Researcher: The target is a tail assembly chaperone from an unclassified Caudoviricetes virus, possibly just one domain of it.

Target sequence: MTGSKGKTDMKFYLTFGVQYPSVPHPTWAGADKDGWVAIEARDYDAARELAVAHFKTHWSMLYPAEHFPEEYNKRRFYPKGQLALLTAEGMEVKP

Starting minibinder sequence: QSAKFLVKLLKNKEDPTPDDLIDMLKFVAYEVTDEKSKSFIDRVIKVLDKFTKKQILVALKSVLKKLKKSGASSNAIALEEGIIEVVESQ

The two are predicted to dock like this:
């Protein structure tokens, strides 16, 4: 049995600490204090599993979309915006 | 309630770092409408990663005092109180 994906997926936002990329990130060279990784998963636990699989413990916070005001955060704190999209299929880096 | 959920996310971190606290302060700044309070929080955000735990607590409590004095929303106050509680529990 294969599960349906994307149709019921929720959106999450993963942030990194202020030390990246000045300090090389252990698992992903794209990690950057000025952006976020969007994660699409069926729930918070699934999103967190994807975060840990790709970044281990080297991320700051993982927010459900309703707790991450994207336009405000891009304007004020994360000028690079979305760095990548992470799903069960893998990570798609934004050009 | 947004504040309780965000504090729970912070508590799920086994050893919250200054980076995690800065992320949460960004949400306090978002909830605040008073521009002087927002500016103070922004200044705290810029220096927090260089503070000791005692200095972090002083800064967080100063933010809380400003929020209460300026009549910030119960959500903003609850979030700031939750951040302080997490730091004090370390």
């Amino acid at each position: 049995m294969t599960g349906s994906k994307g149709k019921t997926d929720m959106k999450f936002y993963l942030t990194f600490g202020v030390q990246y990329p000045s300090v090389p990130h252990p698992t992903w060279a794209g990690a950057d204090k000025d952006g976020w990784v969007a994660i699409e998963a069926r729930d918070y636990d699934a999103a967190r599993e994807l975060a840990v699989a790709h970044f281990k413990t080297h991320w700051s916070m993982l927010y459900p979309a309703e707790h991450f005001p994207e336009e405000y955060n891009k304007r004020r704190f994360y000028p690079k915006g979305q760095l990548a999209l992470l799903t069960a299929e893998g990570m798609e880096v934004k050009p | 309630q947004s504040a309780k959920f965000l504090v729970k996310l912070l508590k799920n971190k086994e050893d919250p770092t200054p980076d995690d606290l800065i992320d949460m302060l960004k949400f306090v700044a978002y909830e605040v409408t008073d521009e002087k309070s927002k500016s103070f929080i922004d200044r705290v955000i810029k220096v927090l990663d260089k503070f000791t735990k005692k200095q972090i607590l002083v800064a967080l409590k100063s933010v809380l005092k400003k929020l209460k004095k300026s009549g910030a929303s119960s959500n903003a106050i609850a979030l700031e109180e939750g951040i302080i509680e997490v730091v004090e529990s370390q």

Modeller: All structures and outcomes here are computer predictions, with none measured in an assay.

Researcher: The first step changes binder leucine 6 to tryptophan. Leu6 sits in helix 1, against the target's Tyr63. What happens?

Modeller: The variant ranks far worse, and its position on the target becomes uncertain. The indole is probably too bulky for the space leucine fills. The starting design remains the parent sequence.

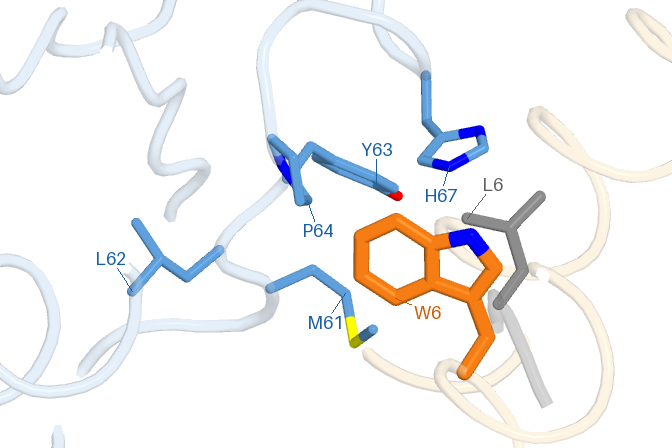
Leucine 6 to tryptophan near the target's Tyr63, Pro64 and His67, with the old side chain gray, the new one orange and target residues blue. The close-ups each come from a single predicted structure, whose polar contacts are dashed; some don't hold up in repeat predictions, and the text doesn't count them.

Researcher: What about alanine 29 to valine, in binder helix 2? The alanine only grazes the target's Tyr72.

Modeller: This one is predicted to bind much more tightly and becomes the parent sequence. Val29 reaches the target's Phe77, and binder Lys38 no longer lies close to the like-charged target Arg76. Added hydrophobic contact is the likely benefit, perhaps helped by less repulsion.

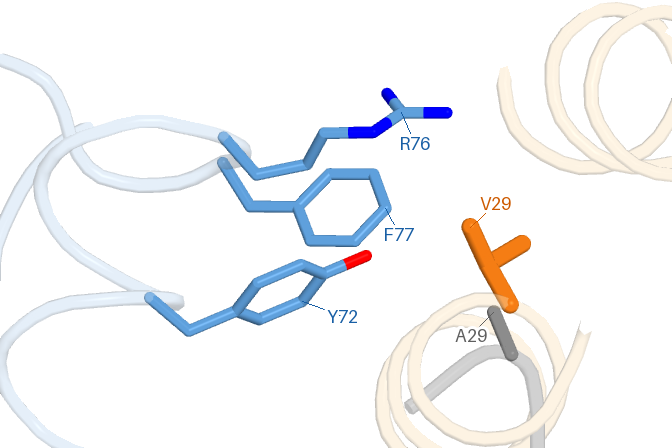
Alanine 29 to valine, with the target's Tyr72, Arg76 and Phe77.

Researcher: Binder Val47, in helix 3, makes no consistent contact with the target. How does valine 47 to asparagine fare?

Modeller: Far worse than the parent sequence, so valine stays. Asn47 makes no consistent contact either, leaving the interface no explanation to offer. A polar amide may disturb the packing of the binder's own helices.

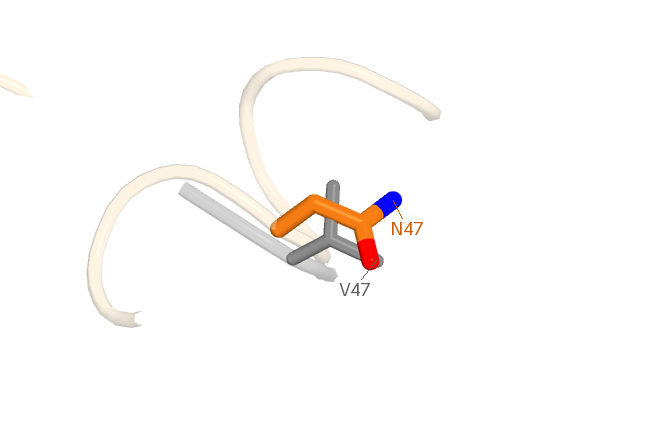
Valine 47 to asparagine, with no target residue near enough to draw.

Researcher: And tyrosine 30 to alanine? That helix 2 ring rests against the target's Pro69 and Tyr72.

Modeller: Predicted binding is much weaker, and the mutation is dropped. Ala30 still touches Tyr72 but loses Pro69, as does binder Phe27. The large ring seems to cover this patch and support its neighbour in a way a methyl group cannot.

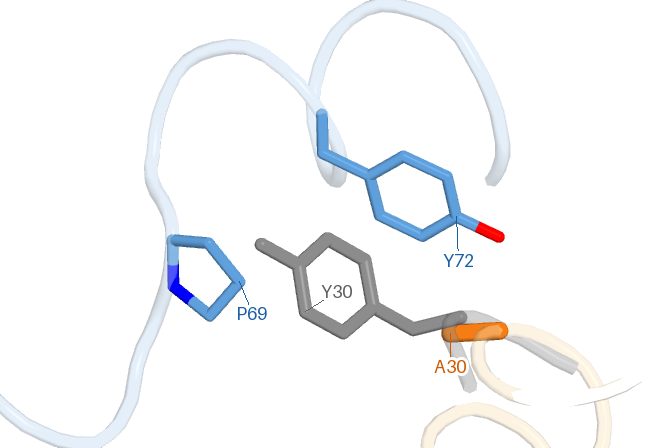
Tyrosine 30 to alanine, with the target's Pro69 and Tyr72.

Researcher: In binder helix 1, Phe5 lies against the target's Pro64 and His67. What does phenylalanine 5 to tyrosine do?

Modeller: It ranks better, so Tyr5 joins Val29 in the parent sequence. The ring keeps the same two partners, and the contacts don't account for the gain. A hydroxyl may simply suit a partly exposed site.

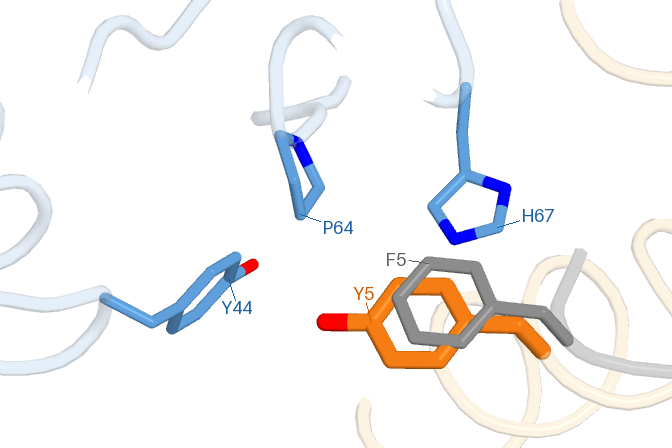
Phenylalanine 5 to tyrosine, with the target's Tyr44, Pro64 and His67.

Researcher: Next is lysine 66 to arginine, in binder helix 4, where the lysine has no regular target partner.

Modeller: Although the charge is conserved, the design ranks far worse and cannot be placed reliably on the target. No lost lysine contact explains that. The parent sequence keeps Lys66.

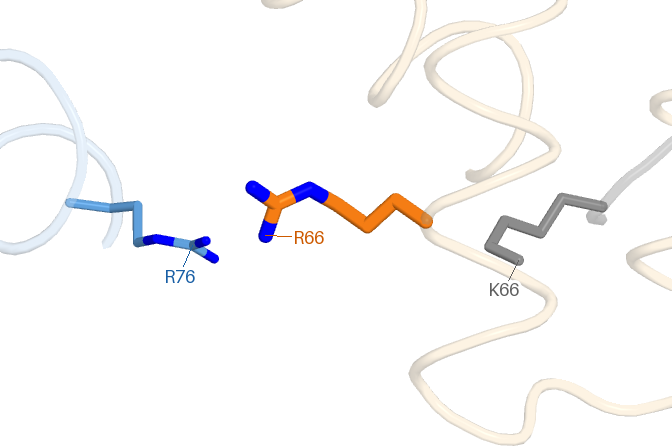
Lysine 66 to arginine, overlaid on the earlier design's pose, with the target's Arg76.

Researcher: This step returns to valine 47 to asparagine, now with Tyr5 in the binder. Val47 still has no lasting target contact. What comes out?

Modeller: Again, much weaker predicted binding, and again the mutation is discarded. Asn47 finds no target partner here either. The same result in two backgrounds fits a role for valine within the binder's fold.

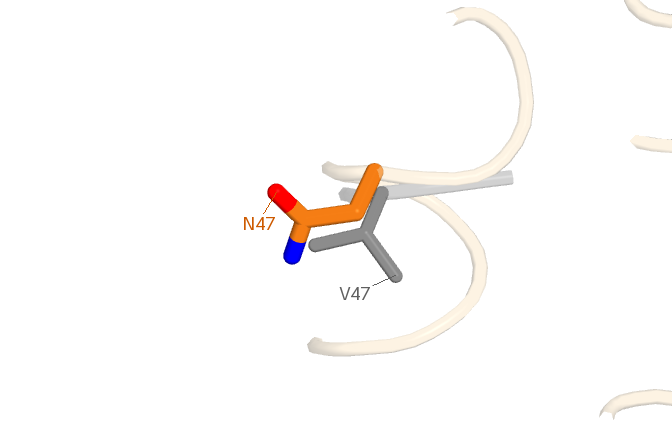
Valine 47 to asparagine, with no target residue within drawing range.

Researcher: Binder Lys38, in helix 3, now just brushes the target's Arg76. How about lysine 38 to isoleucine?

Modeller: That ranks far worse, with no dependable binding arrangement, so lysine stays. Removing a positive charge near an arginine might seem helpful, but the close approach had already gone with Val29. A branched hydrophobic side chain may fit this site poorly, though the contacts don't settle it.

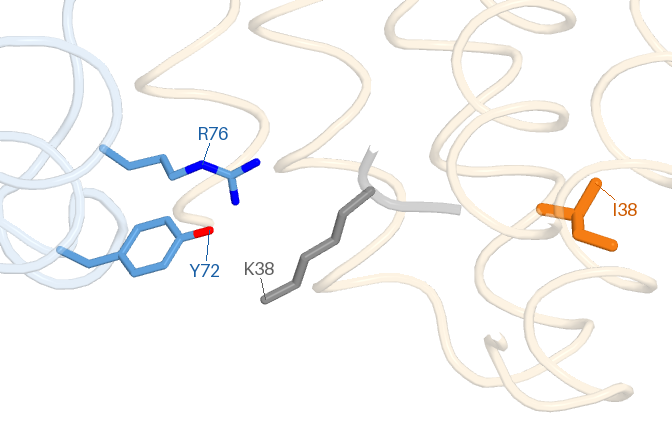
Lysine 38 to isoleucine, overlaid on the earlier design's pose, with the target's Tyr72 and Arg76.

Researcher: Three binder mutations come together here: aspartate 23 to proline, methionine 24 to phenylalanine and isoleucine 45 to phenylalanine. In helix 2, Asp23 hydrogen-bonds to the target's Thr15, Tyr63 and Tyr78, and both it and Met24 touch the target's Met61 and Tyr63. Ile45, in helix 3, meets the target's Phe77.

Modeller: The combination is predicted to bind far more weakly, and none of it is kept. No trustworthy complex emerges. Proline removes the carboxylate and tends to break helices, while the two new rings could crowd the interface, but the blame can't be divided.

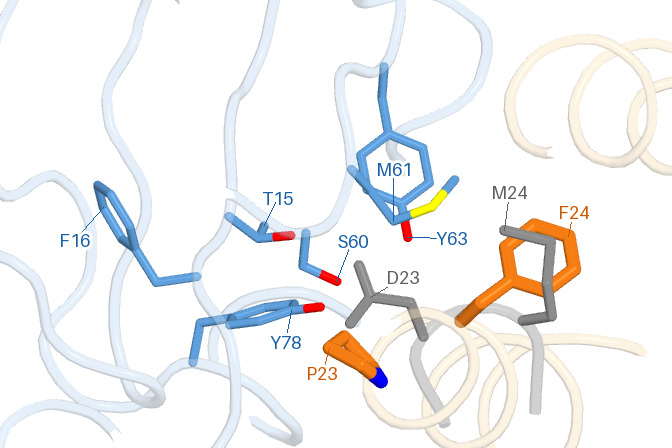
Aspartate 23 to proline and methionine 24 to phenylalanine, with the target's Thr15, Met61, Tyr63 and Tyr78.

Researcher: What about aspartate 34 to serine? It sits in the binder loop between helices 2 and 3, without a persistent target contact.

Modeller: The ranking is far worse and the docking uncertain, so the parent sequence is unchanged. The contacts offer no reason. Aspartate might stabilize the turn or contribute useful negative charge.

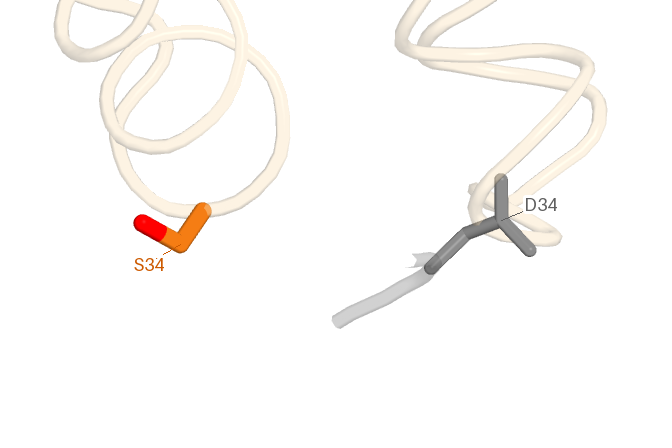
Aspartate 34 to serine, overlaid on the earlier design's pose, with no target residue near enough to draw.

Researcher: Binder Phe27, in helix 2, nestles among the target's Tyr63, His67, Phe68 and Pro69. What follows from phenylalanine 27 to lysine?

Modeller: Much weaker predicted binding, and the mutation is left behind. Lys27 retains Tyr63 and Phe68 but loses His67 and Pro69. Binder Lys13 gains a hydrogen bond to the backbone of target Trp59, evidently without compensating. Putting a charge among these mostly nonpolar rings is probably costly.

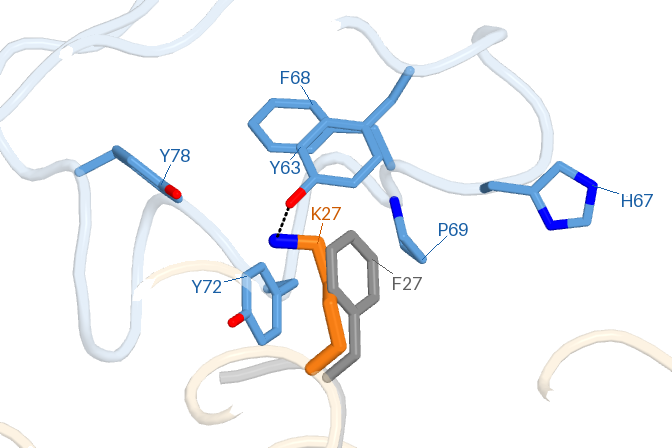
Phenylalanine 27 to lysine, with the target's Tyr63, His67, Phe68 and Pro69.

Researcher: Binder Asp49, in helix 3, leans on the target's Val18. How does aspartate 49 to valine compare?

Modeller: It ranks far worse, so aspartate stays. Val49 still meets Val18, but binder Asp23 loses its packing against target Tyr63, and binder Phe27 loses target Pro69. A hydrophobic match at one spot may come at the price of shifting the binder elsewhere.

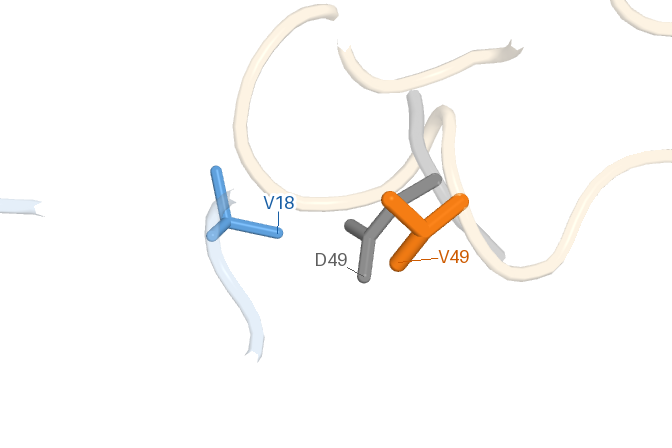
Aspartate 49 to valine, with the target's Val18.

Researcher: Now aspartate 23 to serine, alone. This is the binder carboxylate bonded to the target's Thr15, Tyr63 and Tyr78, beside its Met61.

Modeller: The variant is predicted to bind far more weakly and is set aside. Its placement becomes unreliable. Serine is shorter and uncharged, and probably cannot engage those hydroxyls together. Changing this position is thus enough by itself to cause a large loss.

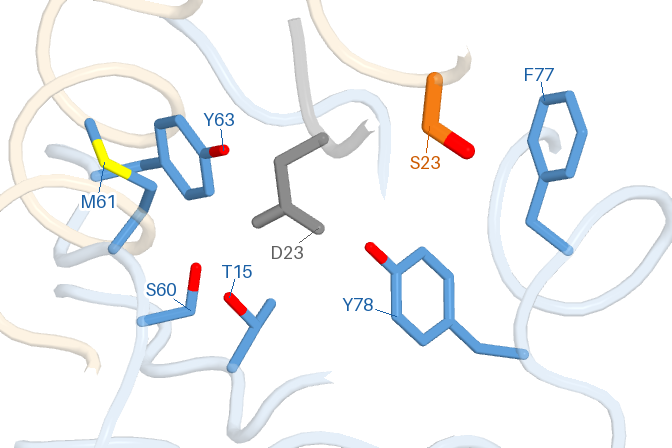
Aspartate 23 to serine, overlaid on the earlier design's pose, with the target's Thr15, Met61, Tyr63 and Tyr78.

Researcher: This step combines lysine 13 to alanine, aspartate 19 to proline and aspartate 23 to glutamate. Binder loop residue Lys13 bonds to the backbone of target Ser60 and touches target Met61. Asp19, in helix 2, contacts the target's Gly17 and bonds to its Val18 backbone, and Asp23 has the hydroxyl network.

Modeller: Together they rank far worse, with no convincing placement, and all are dropped. Alanine and proline remove hydrogen-bonding side chains, and glutamate may overshoot the hydroxyls. Any of them could be responsible.

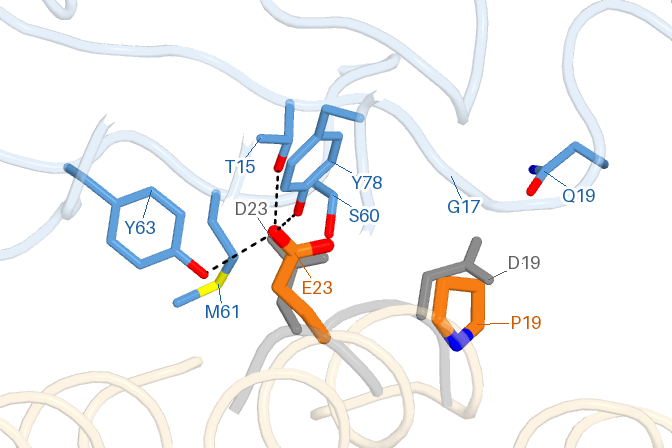
Aspartate 23 to glutamate and aspartate 19 to proline, with the target's Thr15, Gly17, Tyr63 and Tyr78.

Researcher: And lysine 26 to methionine? In binder helix 2, Lys26 runs along the target's Phe77 and Tyr78 and hydrogen-bonds to Tyr78.

Modeller: Predicted binding is far weaker, so Lys26 is retained. The variant has no well-defined position on the target. Methionine offers a similar nonpolar stem but no amino group, which suggests that the charged, hydrogen-bonding tip matters.

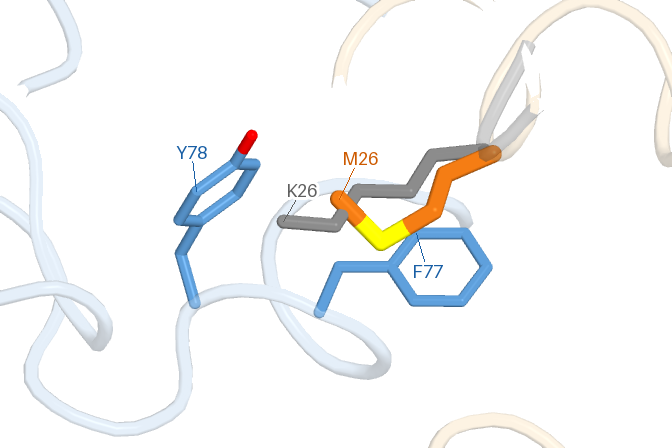
Lysine 26 to methionine, with the target's Phe77 and Tyr78.

Researcher: Back at the binder residue touching target Val18, what does aspartate 49 to glutamate give?

Modeller: Another far worse ranking, and no change to the parent sequence. Glu49 keeps the Val18 contact, but binder Asp23 again loses its packing against target Tyr63. Valine has roughly aspartate's size and glutamate has its charge, so the site may need both features at once.

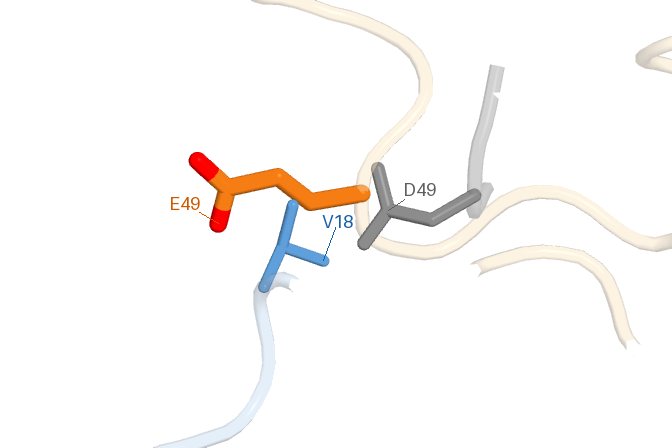
Aspartate 49 to glutamate, with the target's Val18.

Researcher: Next come aspartate 20 to asparagine, phenylalanine 27 to methionine and alanine 78 to isoleucine. Binder Asp20, in helix 2, bonds to target Ser60 and touches target Met61. Phe27 meets the target's Tyr63, His67, Phe68 and Pro69, while binder Ala78, in helix 5, has no consistent target partner.

Modeller: This design is predicted to bind more tightly, and all three mutations enter the parent sequence. Asn20 keeps aspartate's contacts and adds a hydrogen bond to the Ser60 backbone, plausibly because an amide can donate as well as accept. The backbone of binder Asp19 and binder Asp23 also gain bonds to Ser60. Met27 touches only Pro69 but, unlike lysine, is nonpolar, and Ile78 makes no regular target contact. The richer Ser60 network could explain the gain, though no single mutation can be credited.

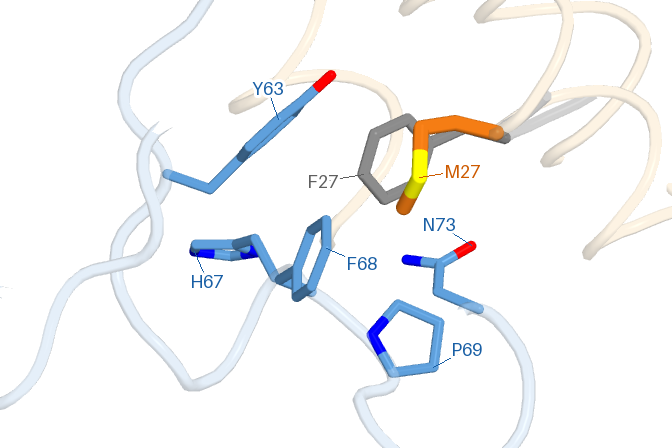
Phenylalanine 27 to methionine, with the target's Tyr63, His67, Phe68 and Pro69.

Researcher: What about leucine 10 to methionine, valine 29 to tyrosine and tyrosine 30 to phenylalanine together? Binder Leu10, in helix 1, skims the target's Met61, Val29 meets its Phe77, and Tyr30 covers its Pro69 and Tyr72.

Modeller: They rank far worse, and the parent sequence stands. Met10 and Phe30 keep their predecessors' contacts, while Tyr29 touches Phe77 and both contacts and hydrogen-bonds to target Arg76. Elsewhere, binder Leu6 gains target His67 and binder Lys13 gains target Trp59. However, binder Leu9 loses target Tyr63, Lys13 loses its bond to the target's Ser60 backbone, and binder Asn20 loses target Met61. The larger residue at 29 may tilt the binder, but its effect isn't isolated.

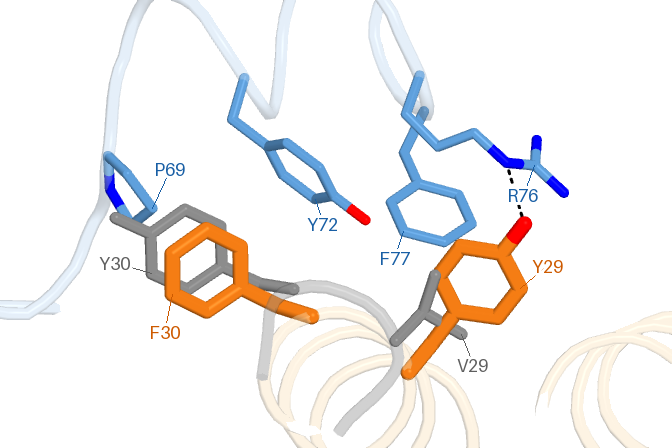
Valine 29 to tyrosine and tyrosine 30 to phenylalanine, with the target's Pro69, Tyr72, Arg76 and Phe77.

Researcher: Which design is best overall?

Modeller: The one carrying Tyr5, Asn20, Met27, Val29 and Ile78. It ranks far better than the start, and its predicted interface is confident.

Its sequence is: QSAKYLVKLLKNKEDPTPDNLIDMLKMVVYEVTDEKSKSFIDRVIKVLDKFTKKQILVALKSVLKKLKKSGASSNAIILEEGIIEVVESQ

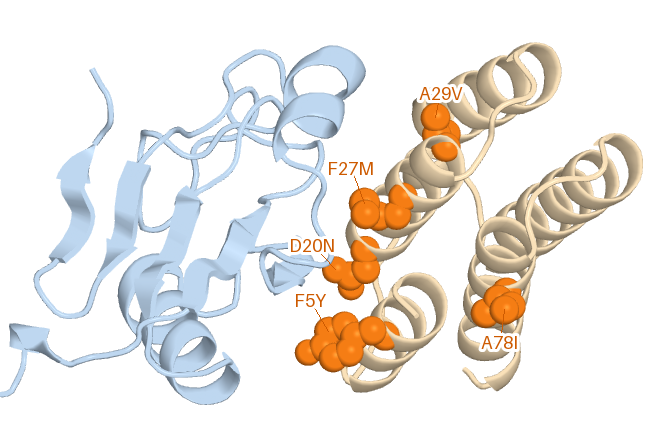
The final complex, with the target pale blue, the binder pale orange and side chains that differ from the start as orange spheres.

Researcher: So what does this target want from a binder?

Modeller: The predictions favor an interface carried by binder helix 2, with a polar centre. They favor aspartate at 23, bonded in the best design to the target's Thr15, Ser60 and Tyr78, and lysine at 26 for the target's Tyr78. Binder Lys13, Asp19 and Asn20 add bonds around target Ser60, though none was changed alone.

Around that centre, they favor fitted nonpolar contacts: valine at 29 against target Phe77, a large ring at 30 over target Pro69 and Tyr72, and phenylalanine or methionine at 27. In helix 1, they prefer tyrosine at 5 by target Pro64 and His67, and leucine at 6 against target Tyr63. Helix 3 supplies Asp49 beside target Val18, Ile45 against target Phe77, and a salt bridge from Asp42 to target Arg76 that no step probes.

They disfavor tryptophan's bulk at binder position 6, a positive charge at 27, trimming 23 or 30, removing the charge at 26, and valine or glutamate at 49. Binder Asp34, Lys38, Val47 and Lys66 are also best kept: despite little or no target contact, each replacement tried there is predicted to bind far more weakly.